# Mutating a minibinder against ribonuclease P protein

The target was the ribonuclease P protein component of a Bdellovibrionales bacterium.

Target sequence: MVSDSQKRLKSLRSRSDFLEISRTGSQIKPCGWLILAHRQNTLREIRCGWTIPRYVGGAVVRNRLRRWCREYFRTHSSLRRKSLDINIIFRRREKGFYKNVEREELYSCLDRAVGKLARKTK

Starting minibinder: NMEEKLEKFKELAKTLPPDELFVEYLISGIDHKDLKKLMKEDPIVGKKMKSAFKDMGEDFPASFFQ

Computed backbone of the complex, before any changes:
């Protein structure tokens, strides 16, 4: 028996998934270094993708941020049943910025984005 | 409109490295069909977007630019 909190977070899978967010979606800029690009889907579930360019840092930094994003959306119950496709985009910052970002800073920024998103999708 | 978006994107391609240019594409609203056409017509856009695709492959499916 598997609870909803134990289900794996769905990912954006295909080219068209990313392209539809880019073409028809909307953007929330909750802080100076993140963009939450989003569009409504028809699946009654959230699907997430990440855009973490090389300017963010090396593989260790990028994998850490990817893991933190995935965990955030996996455990954020208010969104799990929404019909949303999301792409989290990391913007360029000065050298060393992302190496020093703490999980709590990322989650605070995501909370702001999700709060704005919740008001738009009601 | 789309033509203005494409012209701005061409200008950005002259100065931005591939990874930044890819982010600009993602937030531009440019249609995928128009991007593919521009990549064939503009060597700078074509080269940089192909390079960005290679760099971002772990986050995007291999068929993203097909």

Every structure and binding change here was predicted by computer, and none was measured.

## 1. Y25P and S63L

With Y25P and S63L, computed binding fell sharply from that of the parent sequence, the best design so far. Binder Tyr25, in the second helix, had rested on target Leu19, and the backbone of loop residue Ser63 had hydrogen-bonded to target Arg15. The variant could not be placed reliably. Proline may have disrupted the helix, but the two mutations could not be judged separately.

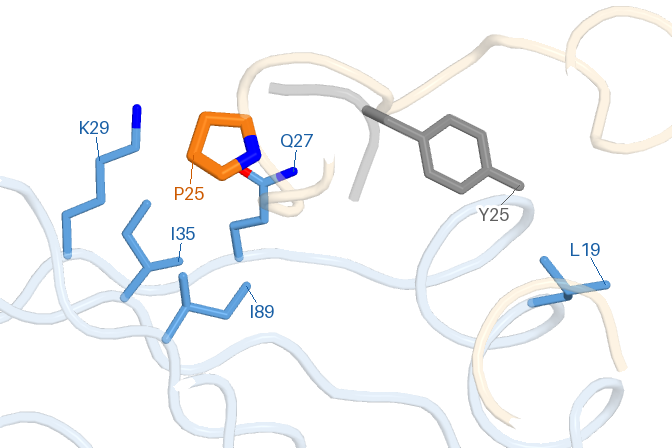
Y25P near target Leu19, Gln27 and Ile35, with the variant laid onto the earlier pose (old side chain gray, new one orange, target residues blue). Each close-up shows one of several predicted models, with close polar atoms joined by dashes; the text goes by what most predictions agree on, which may be fewer bonds.

## 2. E20D

E20D made the modelled interaction stronger. Like glutamate, the shorter aspartate in the second helix lay against target Tyr55 and Arg92 and formed a salt bridge with the arginine. Elsewhere, binder Gly29 gained a backbone hydrogen bond with target Ser22, and binder Phe60 reached target Thr51, while hydrogen bonds to target Tyr55 and Gln27 disappeared. Perhaps the shorter acid let the binder settle differently. This variant became the parent sequence.

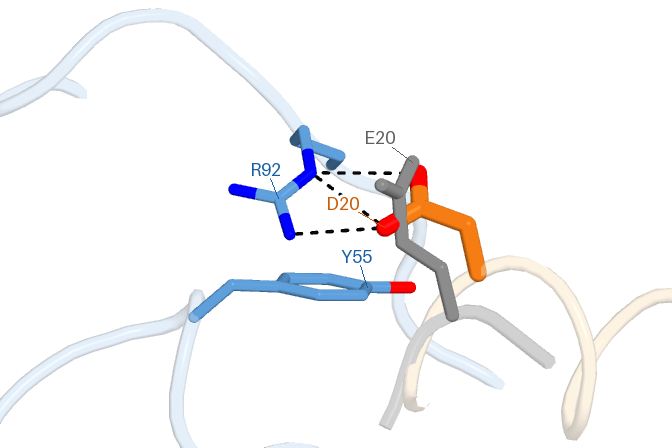
E20D beside target Tyr55 and Arg92.

## 3. D19R and L26Q

D19R with L26Q sent computed binding far down, leaving no trustworthy pose. Binder Asp19 had touched target Pro53 and Tyr55 and hydrogen-bonded to the backbone of Arg54. Farther along the helix, Leu26 had covered target Thr51 and Ile89. Either a positive charge near a target arginine or a polar amide on that largely nonpolar patch could have been responsible.

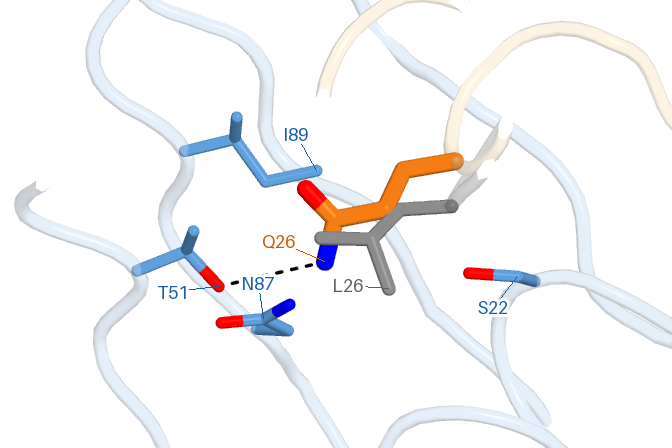
L26Q among target Ser22, Thr51, Asn87 and Ile89.

## 4. G29N

The modelled interaction became much weaker with G29N. Binder Gly29, in the loop after the second helix, had made a backbone-to-backbone hydrogen bond with target Ser22, and the variant had no dependable placement. Glycine permits close approaches and unusual backbone angles, so a side chain may have crowded this turn.

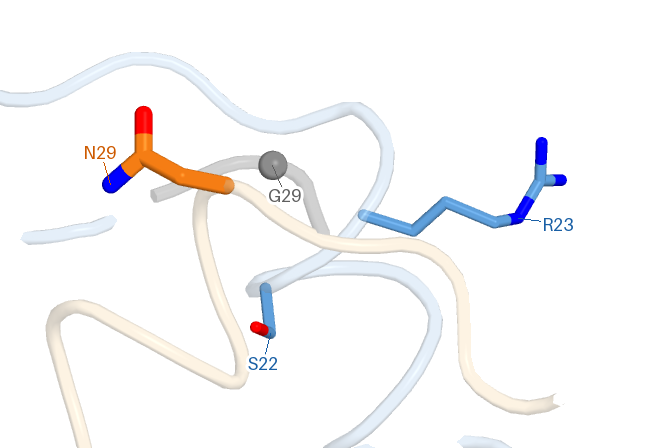
G29N near target Ser22 and Arg23, with the variant superimposed on the earlier pose.

## 5. E58S and F64V

E58S and F64V left computed binding about level. In the binder's final loop, serine gave up Glu58's salt bridges to target Arg62 and Arg66. Valine kept Phe64's contacts with target Arg15 and Phe18 but missed Leu19. Unless the mutations offset each other, neither the salt bridges nor the ring contributed much. The parent sequence was retained.

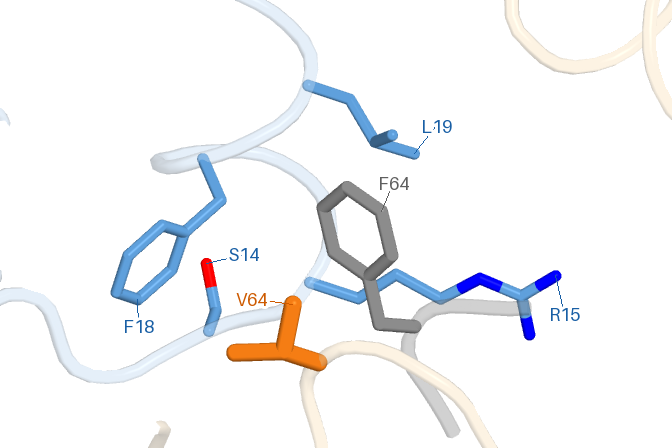
F64V beside target Ser14, Arg15, Phe18 and Leu19.

## 6. F60W

F60W made little difference to the modelled interaction. Binder Phe60, in the same loop, had leaned on target Phe18 and Thr51. Tryptophan, whose ring can donate a hydrogen bond, stayed against Phe18 and formed one to Thr51. Contacts lost elsewhere, including binder Gly29's bond to target Ser22, may have cancelled any benefit, and the mutation was not kept.

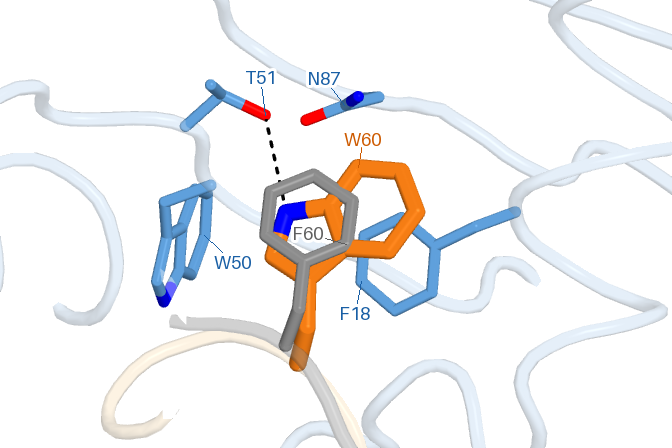
F60W with target Phe18, Trp50, Thr51 and Asn87.

## 7. Y25S and L26F

Computed binding dropped steeply with Y25S and L26F. Binder Tyr25's backbone had hydrogen-bonded to target Ser22, whereas serine made no lasting contact. Phenylalanine at 26 lay against target Phe18 and Ser22, abandoning leucine's contacts with Thr51 and Ile89. Binder Asp31 gained a salt bridge to target Arg23, but Gly29 lost its backbone bond. The ring may have fitted leucine's site poorly, though Y25S could also have contributed.

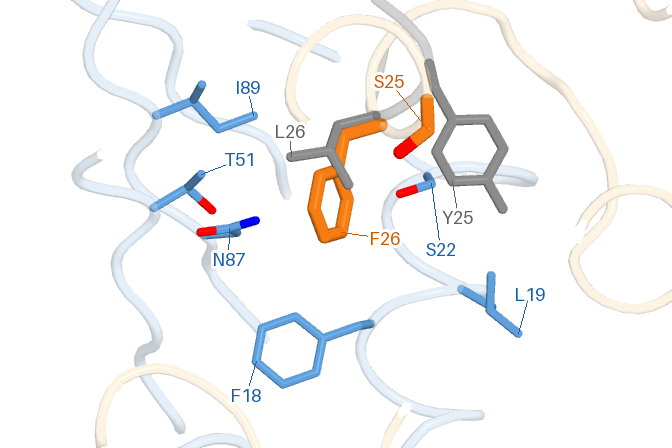
L26F and Y25S near target Phe18, Leu19, Ser22, Thr51 and Ile89.

## 8. D19Y and Y25R

Combining D19Y and Y25R greatly weakened the modelled interaction. The parent sequence had used Asp19 to bond to the backbone of target Arg54, and Tyr25 to bond to target Ser22. No credible pose emerged to show what replaced these contacts. Tyrosine may have been too bulky at 19, or arginine unwelcome near an already positive surface.

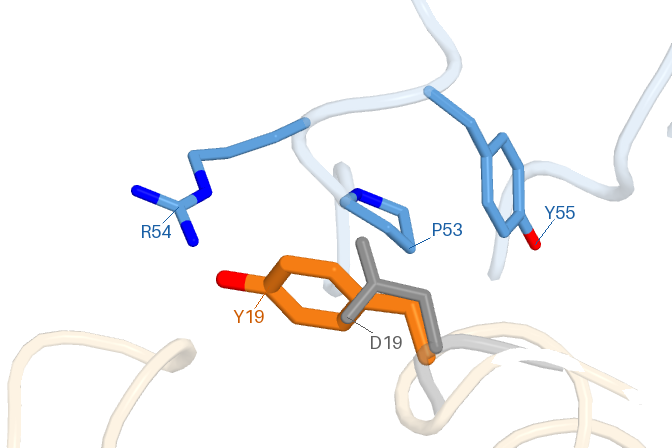
D19Y beside target Pro53, Arg54 and Tyr55.

## 9. I27Y

I27Y brought a large fall in computed binding. Binder Ile27, in the second helix, had nestled against target Gln27 and Ile35, and tyrosine contacted Ile89 instead. Binder Leu26 lost its own hold on that isoleucine, while binder Tyr25 and Gly29 lost their bonds to target Ser22. The larger ring probably displaced its neighbours.

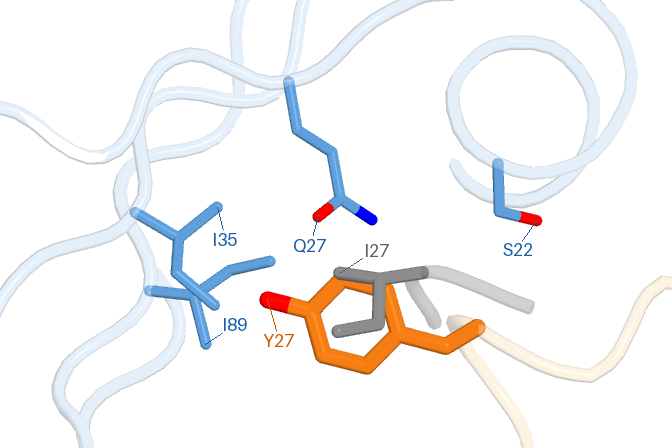
I27Y among target Ser22, Gln27, Ile35 and Ile89.

## 10. Y25E and F64R

The modelled interaction was far weaker with Y25E and F64R, and the binder's position became uncertain. Both mutations swapped aromatic rings for charges: binder Tyr25 had adjoined target Ser22, and Phe64 had covered target Arg15, Phe18 and Leu19. The new arginine might have been repelled by Arg15. However, every variant altering Tyr25 had fared badly, always with a second mutation, so the cause stayed unresolved.

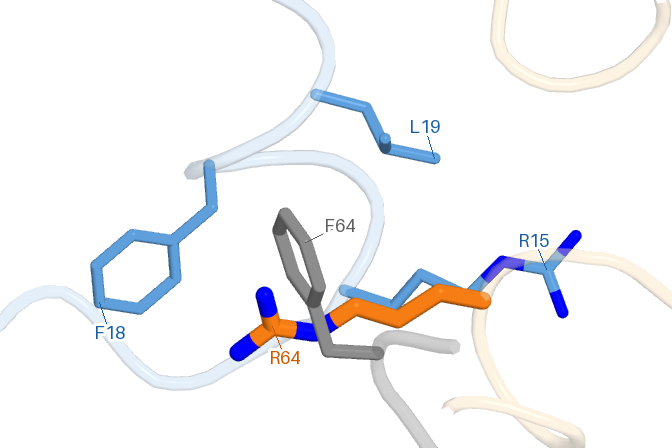
F64R near target Arg15, Phe18 and Leu19, with the variant overlaid on the earlier pose.

## 11. F64Y

Computed binding held roughly steady with F64Y. Tyrosine preserved the contacts with target Arg15 and Phe18 but not Leu19, and binder Asp59 slipped off target Trp50. The added hydroxyl apparently offered no advantage, and the parent sequence stood.

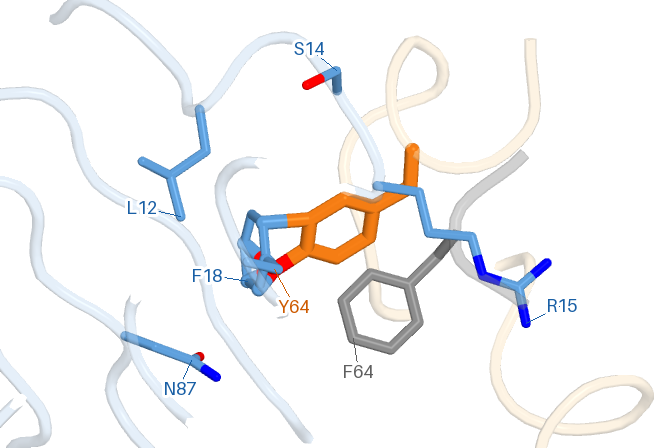
F64Y near target Ser14, Arg15 and Phe18, with the old binder laid onto the new pose.

## 12. F64N

F64N also left the modelled interaction essentially unchanged. The small, polar asparagine kept none of phenylalanine's contacts with target Arg15, Phe18 and Leu19, and binder Asp59 lost touch with target Trp50 and Ile52. Together with the valine and tyrosine variants, this suggested that packing at position 64 added little. The mutation was not carried forward.

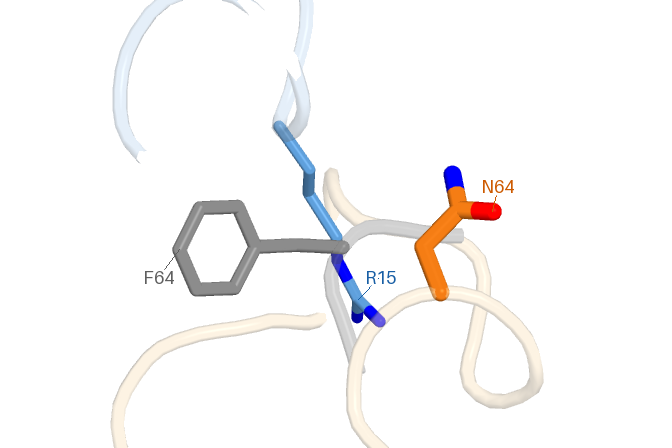
F64N near target Arg15, with the old binder superimposed on the new pose.

## 13. V23M

V23M drove computed binding down substantially. Binder Val23, midway along the second helix, had sat against Ile89 on a target strand, and the variant could not be positioned with confidence. Methionine is also hydrophobic, so its extra length was the likelier problem.

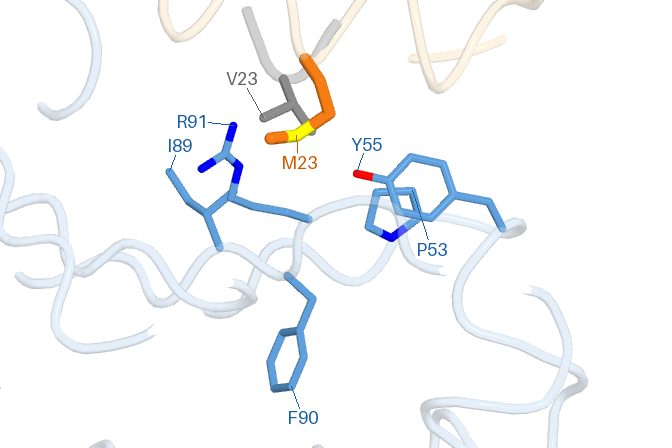
V23M among target Pro53, Tyr55, Ile89, Phe90 and Arg91.

## 14. V23E

With V23E, the modelled interaction weakened severely, again without a reliable pose. Glutamate brought both length and charge to a position where valine had met the nonpolar target Ile89. The two substitutions together suggested a tight site suited to a compact hydrophobic residue.

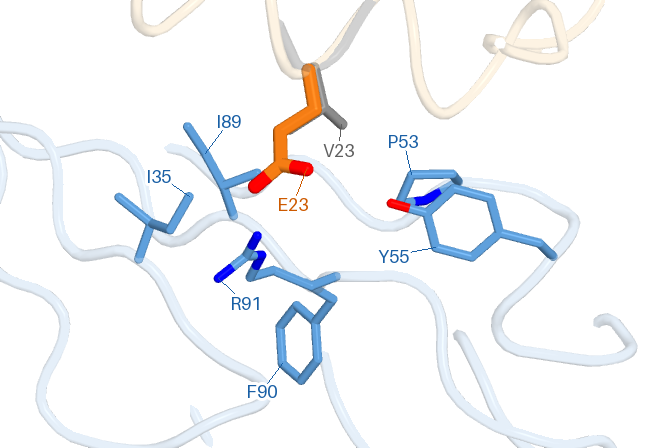
V23E near target Ile35, Pro53, Tyr55 and Ile89, with the variant laid onto the earlier pose.

## 15. D55N and S63D

D55N and S63D raised computed binding greatly. In the fourth helix, binder Asp55 had merely rested against target Arg54, and asparagine added a hydrogen bond to it. Binder Ser63 had only grazed target Arg15, whereas Asp63 bonded to it through its own backbone. The acid may also have suited these positive surroundings, although no salt bridge appeared. Neither mutation was tried alone, so the gain belonged to the pair, and both entered the parent sequence.

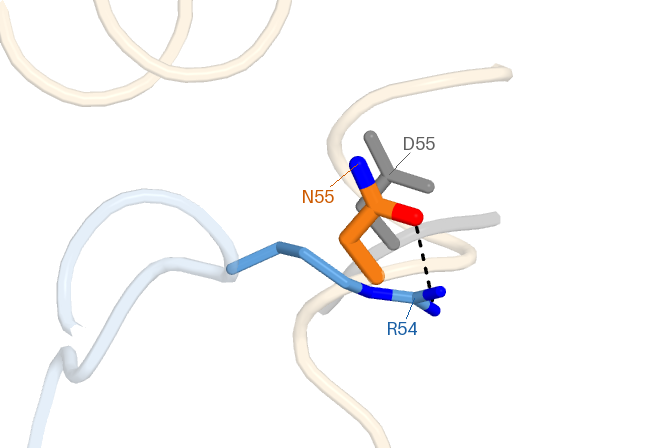
D55N beside target Arg54.

## 16. L26N

L26N made the modelled interaction much weaker. Asparagine hydrogen-bonded to target Asn87, but leucine's packing against target Thr51 and Ile89 and its backbone bond to Ser22 were gone. As with the glutamine and phenylalanine variants, the likely lesson was that this site needed both leucine's shape and its nonpolar character.

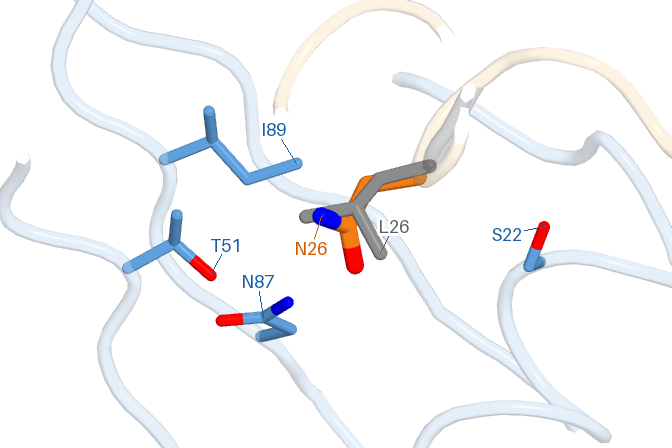
L26N among target Ser22, Thr51, Asn87 and Ile89.

## 17. D59Y

Computed binding went down with D59Y. Binder Asp59, in the final loop, had touched target Trp50 and formed a salt bridge with Arg66. Tyrosine lay against that arginine and hydrogen-bonded to it, but no longer met Trp50. A neutral ring seemed a poorer partner here than a negative charge, and aspartate stayed.

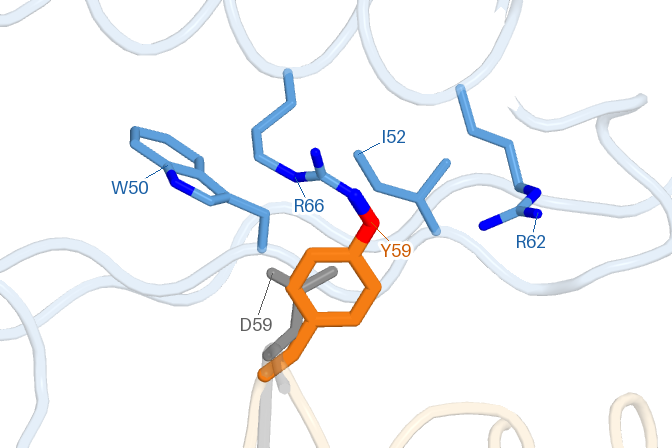
D59Y with target Trp50, Ile52, Arg62 and Arg66.

## What this target wants from a binder

The best design carried E20D, D55N and S63D. It had a confidently modelled interface and much stronger computed binding than the starting design.

Final sequence: NMEEKLEKFKELAKTLPPDDLFVEYLISGIDHKDLKKLMKEDPIVGKKMKSAFKNMGEDFPADFFQ

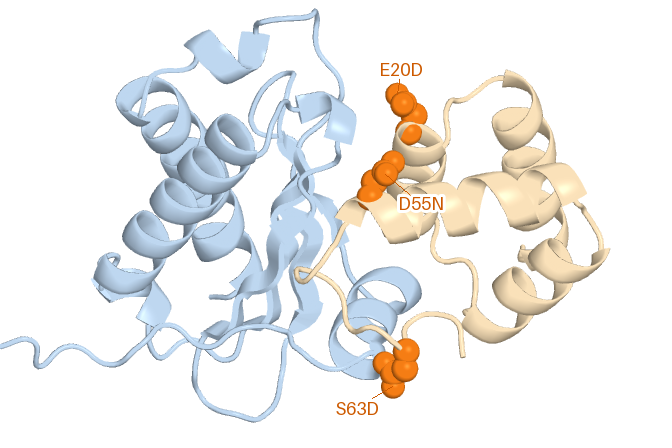
The final complex, with the target pale blue, the binder pale orange and side chains that differ from the start as orange spheres.

The predictions favored a close-fitting aliphatic face on the binder's second helix: Val23 against target Ile89, Leu26 against target Thr51 and Ile89, and Ile27 against target Gln27 and Ile35. Just beyond it, they favored glycine at 29, bonded to target Ser22. Larger or more polar replacements at these positions were the clearest things to avoid. Keeping binder Asp19 and Tyr25 also looked prudent, although both were changed only in double mutations.

Around that core, the predictions favored short acidic or polar side chains facing the target's arginines: Asp20 at Arg92, Asp59 at Arg66, and the pair of Asn55 and Asp63 at Arg54 and Arg15. Both arginine substitutions and the tyrosine one at 19, along with arginine at 64, appeared only in variants with much weaker computed binding, each alongside another change.

Binder position 60 accepted either phenylalanine or tryptophan against target Phe18, and position 64 tolerated several uncharged residues. A new hydrogen bond alone was no guarantee of a predicted gain, especially when it cost nonpolar packing or a salt bridge.